The target is 7,8-dihydroneopterin aldolase from Alphaproteobacteria: MSDRIFLSNLCLYGFHGVMPEEKRLGQRFYIDLSCELDLAPAGQSDDYTRTVCYDALCQLAQEISDNGPFDLIETLGERIAQGILDRFALIRAVRVTVRKPSAPIRATLDHAGIEIRRQR

The starting design is a 92-residue minibinder: GGKIYSAKQLERAARQLGKDLMRMFLRVFDGLSEEEIEENTKDIDKYDWSYKIEIDEEGNVEIDIYILDDGILYEFTVDANAIADVFREELR

Folding the sequences together gives this model.
């Protein structure tokens, strides 16, 4: 139904977390973005001004992470989602996944994370 | 910002990183006081841990820390260039 632009596994190095060591040392966070917009105008006209640049999405996510640190990855995800909706008028909705592979969790798992969806 | 680090500098940074992460591990999982953590991390080699240093084609330095506890392997990955100021003495 909805067309999407997506990015998978964008790696951002950040200092988010509640623990003092996280705030001092930092760690990798992996971001997925799925942005809903109508791609037919760009595809039918071959006009890149009618879509959204992948690089601009990456740059915005990096800028928002650099404006941290935040205590919660929920906050990071929320700020990225809202930033995307605020900056890119063509995007109607965005799904953001934040994974924190180095989280200090007493369990055997590959990673933990959050996923949110926000819309206009 | 391409700083060049000697193998000795990177080894010292990796060991300090291991110490800092062991402190977090002890606080979170064992509930130790800061005094207990300081005493227990004077010699981190008593714990089952290791590190690996990798440098990619672009000169970016990655330090991986491995801590084995109760059969669970924890892996922490740190981009050394991103934290160079933190390890200034070790990376000098």
């Amino acid at each position: 139904m909805s067309d999407r632009i997506f990015l998978s596994n964008l790696c951002l190095y950040g200092f988010h977390g509640v623990m003092p060591e996280e705030k001092r040392l930092g760690q990798r966070f992996y971001i997925d973005l799925s942005c809903e917009l109508d791609l037919a105008p760009a595809g039918q006209s071959d006009d890149y001004t009618r879509t959204v640049c992948y690089d601009a999405l990456c740059q915005l996510a990096q800028e928002i992470s650099d404006n941290g640190p935040f205590d919660l990855i929920e906050t990071l995800g929320e700020r990225i989602a809202q930033g995307i909706l605020d900056r890119f008028a063509l995007i109607r909705a965005v799904r953001v996944t934040v994974r924190k592979p180095s989280a200090p969790i007493r369990a055997t798992l590959d990673h933990a994370g959050i996923e949110i969806r926000r819309q206009r | 910002g391409g700083k060049i680090y000697s193998a000795k500098q990177l080894e010292r940074a990796a060991r300090q990183l291991g110490k800092d992460l062991m402190r977090m591990f002890l606080r979170v999982f064992d509930g130790l006081s800061e005094e207990e953590i300081e005493e227990n991390t004077k010699d981190i080699d008593k714990y089952d841990w290791s590190y690996k240093i990798e440098i990619d084609e672009e000169g970016n330095v990655e330090i991986d820390i491995y801590i084995l506890d109760d059969g669970i392997l924890y892996e922490f990955t740190v981009d050394a260039n991103a934290i160079a100021d933190v390890f200034r003495e070790e990376l000098r």

The site combines hydrophobic side chains, including target Met19, Leu25 and Pro104, with charged ones, including target Glu21, Arg24, Arg28 and Arg106. The binder meets it with helices 1 and 3 and strands 2 and 3. All structures and binding effects here come from computation, not experiment.

Each step is compared with the parent sequence, the best design so far. Target residues are always marked as such, and all others belong to the binder.

## Step 1: Arg23 and Phe29

In helix 1, Arg23 grazes target Glu21, while Phe29 rests against target Pro104, Ile105 and Arg106. With p.Arg23Lys/p.Phe29Ile, would the binder hold on more firmly?

No, it is predicted to hold about as firmly as before, so the parent sequence stays. The variant cannot be placed reliably on the target, leaving its contacts unknown.

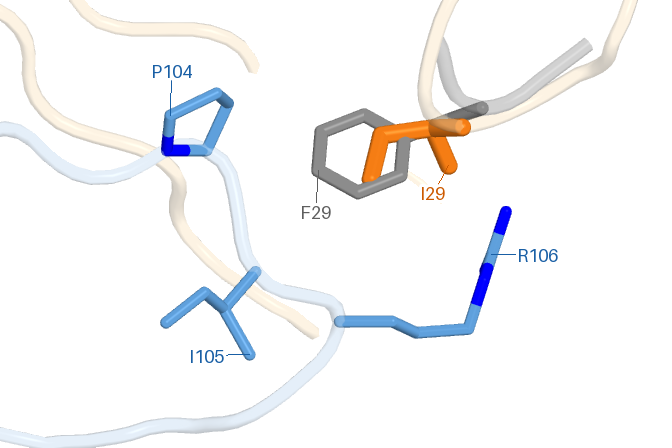
The change p.Phe29Ile, with the old side chain gray, the new one orange, and target Pro104, Ile105 and Arg106 blue. In every panel, a dashed line is a polar contact in that particular model; a bond that most other predictions lack is treated as absent in the text.

## Step 2: Asp20 and Ile72

Asp20 in helix 1 forms a salt bridge with target Arg24, and Ile72 in strand 3 touches target Ala107. Is there any binding penalty from p.Asp20Phe/p.Ile72Asn?

None is predicted, and no bonus either, so the pair is dropped. Phenylalanine cannot form a salt bridge, but the modelled complex is too uncertain to show whether anything compensates.

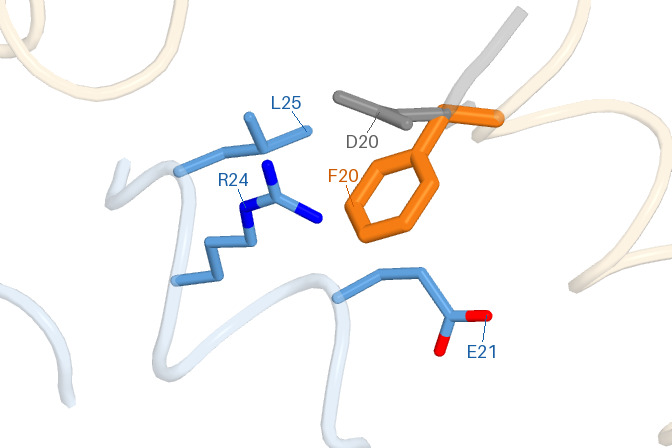
The change p.Asp20Phe beside target Glu21, Arg24 and Leu25.

## Step 3: Met24 and Glu62

Met24 in helix 1 nestles against target Met19, Glu21 and Pro104, while Glu62 in strand 2 pairs with target Arg28. What is the expected effect of p.Met24Lys/p.Glu62Leu?

It is expected to diminish binding and is not kept. No dependable structure emerges. Putting a charge near hydrophobic residues could be costly, as could removing a salt bridge.

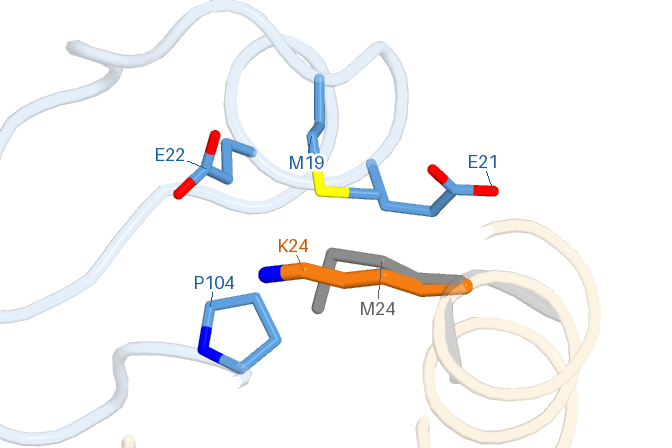
The change p.Met24Lys among target Met19, Glu21, Glu22 and Pro104.

## Step 4: Glu62

Glu62 lies against target Arg28 as well as pairing with its charge. Would p.Glu62Asp give a firmer hold?

No, the computed hold is about the same, and the parent sequence stands. Aspartate keeps the charge on a shorter side chain, but the binder's placement is too doubtful to say whether the bridge survives.

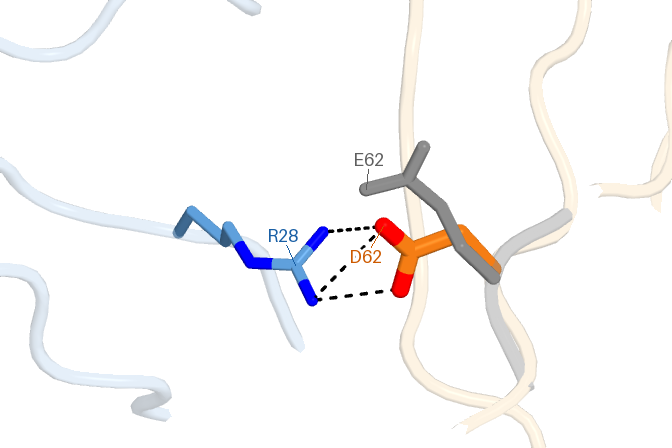
The change p.Glu62Asp beside target Arg28.

## Step 5: Leu17

Leu17 in helix 1 leans on target Leu25. Does p.Leu17Ile carry a binding penalty?

No, it brings a predicted bonus and enters the parent sequence. Ile17 still touches target Leu25. Elsewhere, Asp79 gains a backbone hydrogen bond to target Tyr13 and loses its salt bridge with target Arg28. The different branching may shift how the binder sits, though the local contacts do not explain the gain.

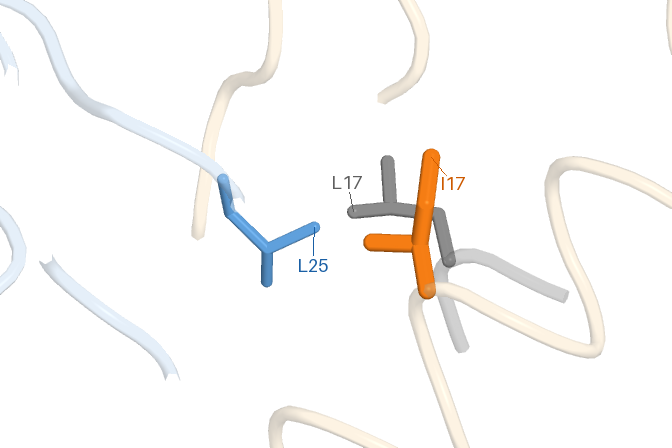
The change p.Leu17Ile beside target Leu25.

## Step 6: Phe87

Phe87 in helix 3 also rests on target Leu25. What should p.Phe87Ile do to binding?

It is expected to have little effect and is set aside. Ile87 makes no lasting target contact, and several contacts elsewhere disappear, including that of Val86 with target Arg24. Ala82 now meets target Phe15 and Leu25, which may offset the losses.

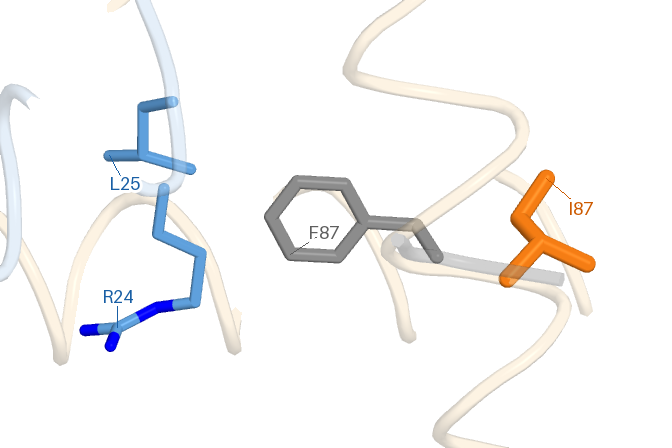
The change p.Phe87Ile with target Arg24 and Leu25.

## Step 7: Ile17 and Ile72

Ile17 contacts target Leu25, and Ile72 lies against target Arg106 and Ala107. Would the binder grip more firmly with p.Ile17Met/p.Ile72Leu?

No, the predicted grip is much as before, so both isoleucines stay. Met17 only brushes target Leu25, while Leu72 keeps the old contacts and adds target Thr108. A small loss and a small gain may cancel.

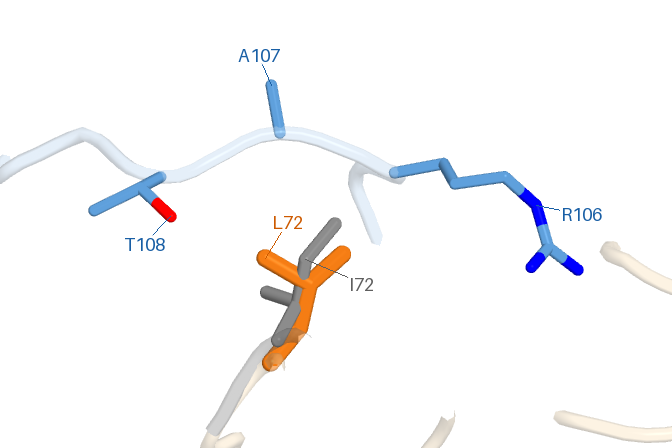
The change p.Ile72Leu beside target Arg106, Ala107 and Thr108.

## Step 8: Phe76

Phe76 in strand 3 sits against target Ser102. Is there a binding cost to p.Phe76Tyr?

No, there is a large predicted bonus, and the change is carried forward. Tyr76 hydrogen-bonds to the backbone of target Gly26 and fits against target Gly26, Gln27 and Ser102. Elsewhere, Leu73 gains a backbone hydrogen bond to target Thr108, and Asp79 regains its bridge with target Arg28. The added hydroxyl probably anchors the ring, which may steady the whole strand.

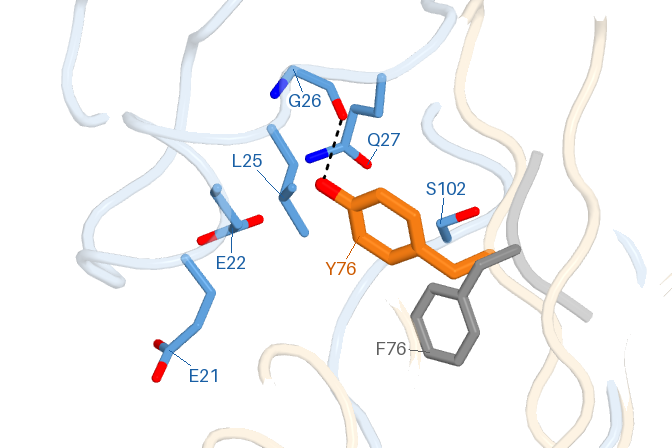
The change p.Phe76Tyr among target Leu25, Gly26, Gln27 and Ser102.

## Step 9: Glu62 and Ala80

Glu62 touches target Arg28 and forms a salt bridge with it, while Ala80 in helix 3 has no stable target contact. How is p.Glu62Asp/p.Ala80Leu expected to affect binding?

It is expected to enhance binding, and both changes join the parent sequence. Asp62 keeps the bridge, and Leu80 makes no consistent contact. Met24 now reaches target Glu22, and Tyr76 hydrogen-bonds to target Gln27. A subtle repositioning is plausible, but neither change can take the credit, since Asp62 was tried alone only in an earlier parent sequence.

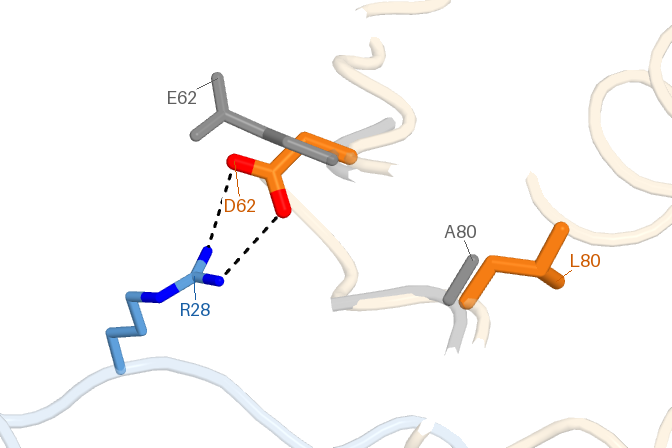
The changes p.Glu62Asp/p.Ala80Leu with target Arg28.

## Step 10: Asp20 and Met24

Asp20 pairs with target Arg24, and Met24 fits among target Met19, Glu21, Glu22 and Pro104. Would p.Asp20Trp/p.Met24Trp tighten the hold?

No, the modelled hold is far weaker, and the pair is discarded. Trp20 lies on target Arg24 and Leu25 without a salt bridge, Trp24 misses target Glu22, and Tyr74 loses its hydrogen bond and packing with target Ser102. Two bulky rings may disturb the fit, though their separate effects are unknown.

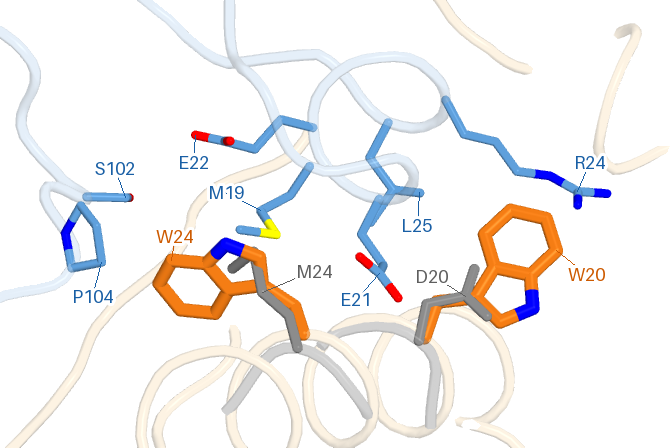
The changes p.Asp20Trp/p.Met24Trp among target Met19, Glu21, Arg24, Leu25 and Pro104.

## Step 11: Arg27 and Val28

In helix 1, Arg27 touches target Met19 and forms a salt bridge with target Glu21, while Val28 contacts target Met19 and Pro104. Any binding penalty from p.Arg27Asn/p.Val28Phe?

Yes, a penalty is predicted, so neither is kept. Asn27 scarcely reaches target Met19, Phe28 retains valine's partners, and Met24 loses target Glu22. The missing salt bridge is a plausible cause, but the larger ring may contribute.

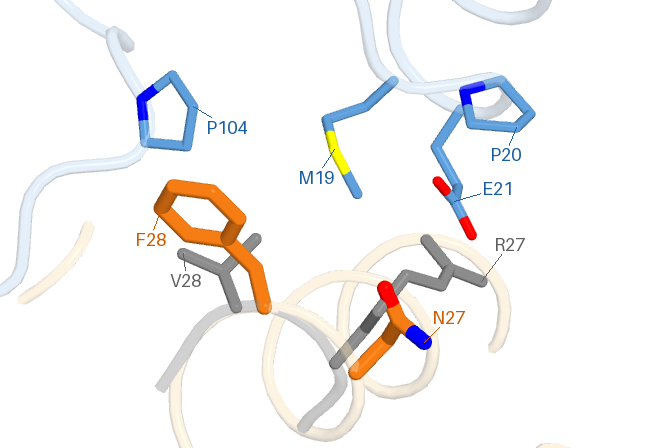
The changes p.Arg27Asn/p.Val28Phe beside target Met19, Pro20, Glu21 and Pro104.

## Step 12: Tyr76

Tyr76 hydrogen-bonds to target Gly26 and Gln27 and also touches target Leu25 and Ser102. What is the expected effect of p.Tyr76Glu?

It is expected to diminish binding greatly, and tyrosine stays. Glu76 contacts only target Ser102, with which it forms a hydrogen bond. Leu73 and Tyr74 lose their hydrogen bonds to target Thr108 and Ser102, respectively. Glutamate apparently cannot replace the ring's surface or the hydroxyl's reach.

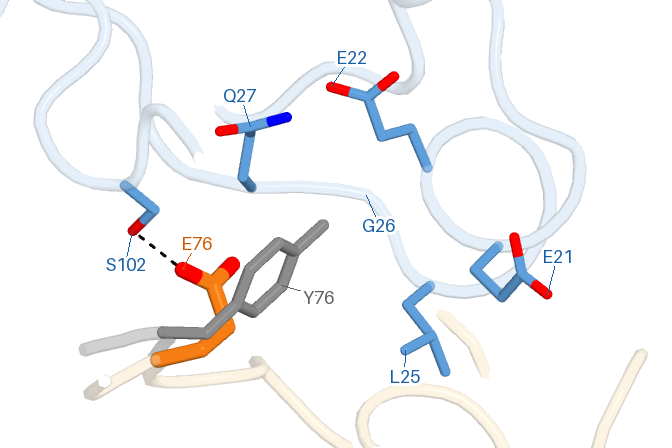
The change p.Tyr76Glu among target Leu25, Gly26, Gln27 and Ser102.

## Step 13: Met24

Met24 spans target Met19, Glu21, Glu22 and Pro104. With p.Met24Asn, would the binder hold more firmly?

No, it is predicted to hold far less firmly, so methionine remains. Asn24 keeps only target Met19 and Glu21, and Tyr74 again loses target Ser102. This single change suggests that a long, flexible, nonpolar side chain is needed to reach both target loops.

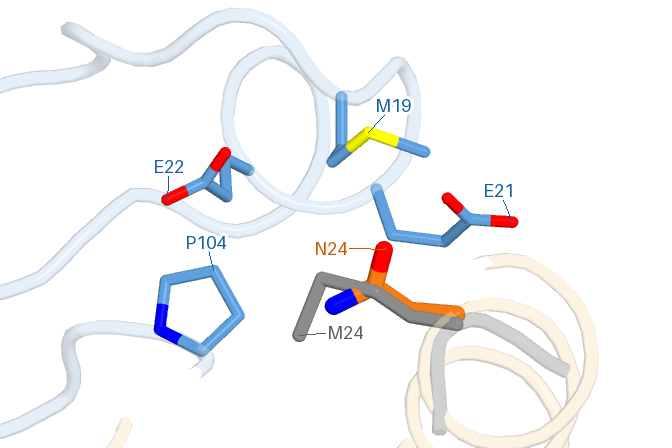
The change p.Met24Asn among target Met19, Glu21, Glu22 and Pro104.

## Step 14: Phe29 and Asp62

Phe29 covers target Pro104, Ile105 and Arg106, and Asp62 pairs with target Arg28. Does binding pay a price for p.Phe29Tyr/p.Asp62Leu?

Yes, there is a computed penalty, and the pair is dropped. Tyr29 hydrogen-bonds to the backbone of target Ile105 but leaves target Pro104. Leu62 hardly meets target Arg28, which also loses its bridge to Asp79. The lost charge pairing may outweigh the new bond, although either change could be responsible.

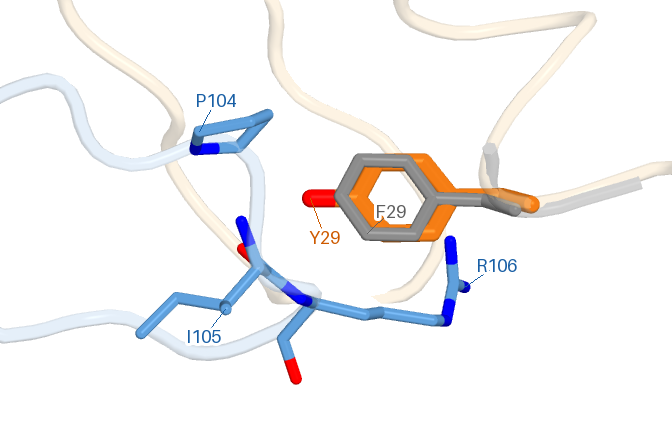
The change p.Phe29Tyr beside target Pro104, Ile105 and Arg106.

## Step 15: Phe87

Phe87 still leans on target Leu25. What effect on binding should we expect from p.Phe87Leu?

Essentially none is expected, and the parent sequence stands. Leu87 has no persistent target contact, and Tyr76 slips off target Leu25. Together with step 6, this suggests that the ring at position 87 contributes little.

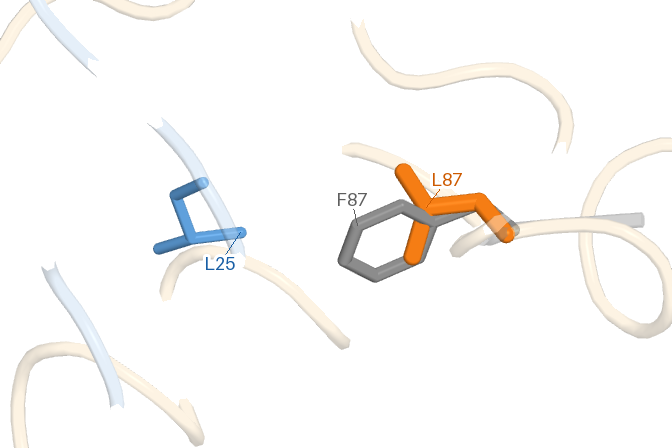
The change p.Phe87Leu with target Leu25.

## Step 16: Leu73

Leu73 in strand 3 makes a backbone hydrogen bond to target Thr108. Would p.Leu73Lys make the grip firmer?

No, the predicted grip is about the same, and leucine stays. Lys73 makes the same bond, probably because a main-chain interaction depends little on which of these side chains is attached.

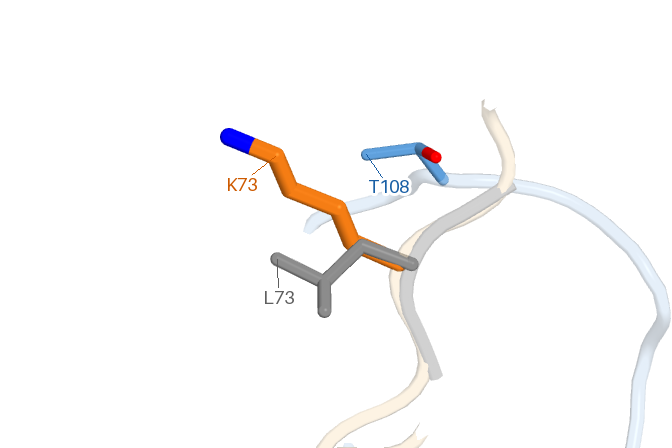
The change p.Leu73Lys beside target Thr108.

## Step 17: Tyr76

Tyr76 lies against target Leu25 and Ser102 and hydrogen-bonds to target Gly26 and Gln27. Is there any binding penalty from p.Tyr76Phe?

Yes, a penalty is predicted, so tyrosine is retained. Phe76 touches only target Ser102, and the hydrogen bonds from Leu73 and Tyr74 to the target vanish. As only the hydroxyl is removed, this supports its proposed role as an anchor.

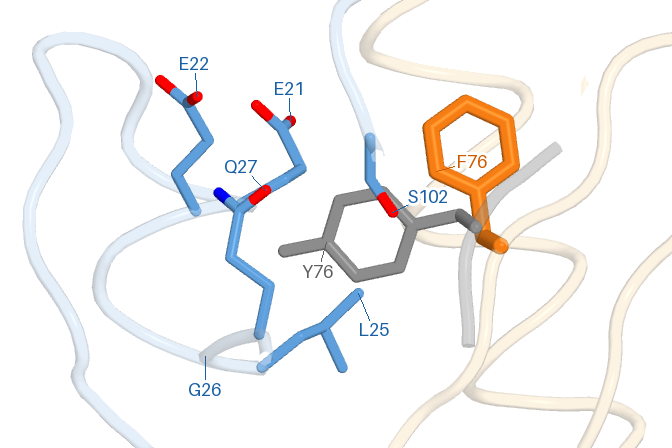
The change p.Tyr76Phe among target Leu25, Gly26, Gln27 and Ser102.

## Step 18: Gly71

Gly71, in a loop, just skims target Thr108. What is p.Gly71Ser expected to do to binding?

It is expected to make no real difference and is not adopted. Ser71 has the same glancing contact, probably too marginal to matter. Tyr76 loses target Leu25, as in step 15, without apparent cost.

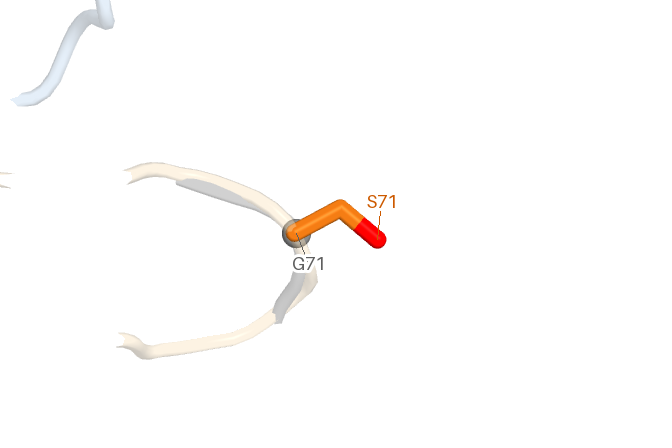
The change p.Gly71Ser, with no target residue near enough to draw.

## What the predictions favor

The best design comes from step 9, carries p.Leu17Ile/p.Glu62Asp/p.Phe76Tyr/p.Ala80Leu, and is predicted to bind far better than the start: GGKIYSAKQLERAARQIGKDLMRMFLRVFDGLSEEEIEENTKDIDKYDWSYKIEIDEEGNVDIDIYILDDGILYEYTVDLNAIADVFREELR

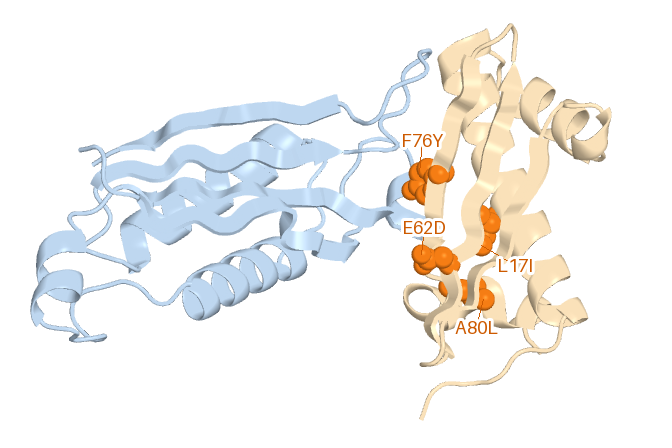
The whole final complex, with the target pale blue, the binder pale orange, and side chains that differ from the start as orange spheres.

The clearest preferences are at binder positions 76 and 24. The predictions favor tyrosine at 76, whose ring and hydroxyl engage target Gly26, Gln27 and Ser102. Phenylalanine fares worse there, and glutamate far worse. At 24 they favor flexible, nonpolar methionine between target Met19 and Pro104. Short, polar asparagine is strongly disfavored, while lysine and tryptophan appear only in unfavorable pairs.

Around these, the predictions favor isoleucine over leucine at 17, against target Leu25. Paired changes more tentatively support keeping Arg27 opposite target Glu21 and an acid at 62 opposite target Arg28, with Asp62 accompanied by Leu80. Positions 71, 73 and 87 tolerate the substitutions tried. Overall, the favored binder preserves the hydrogen bonds along strand 3 and avoids trading the salt bridges and close fit of helix 1 for extra bulk.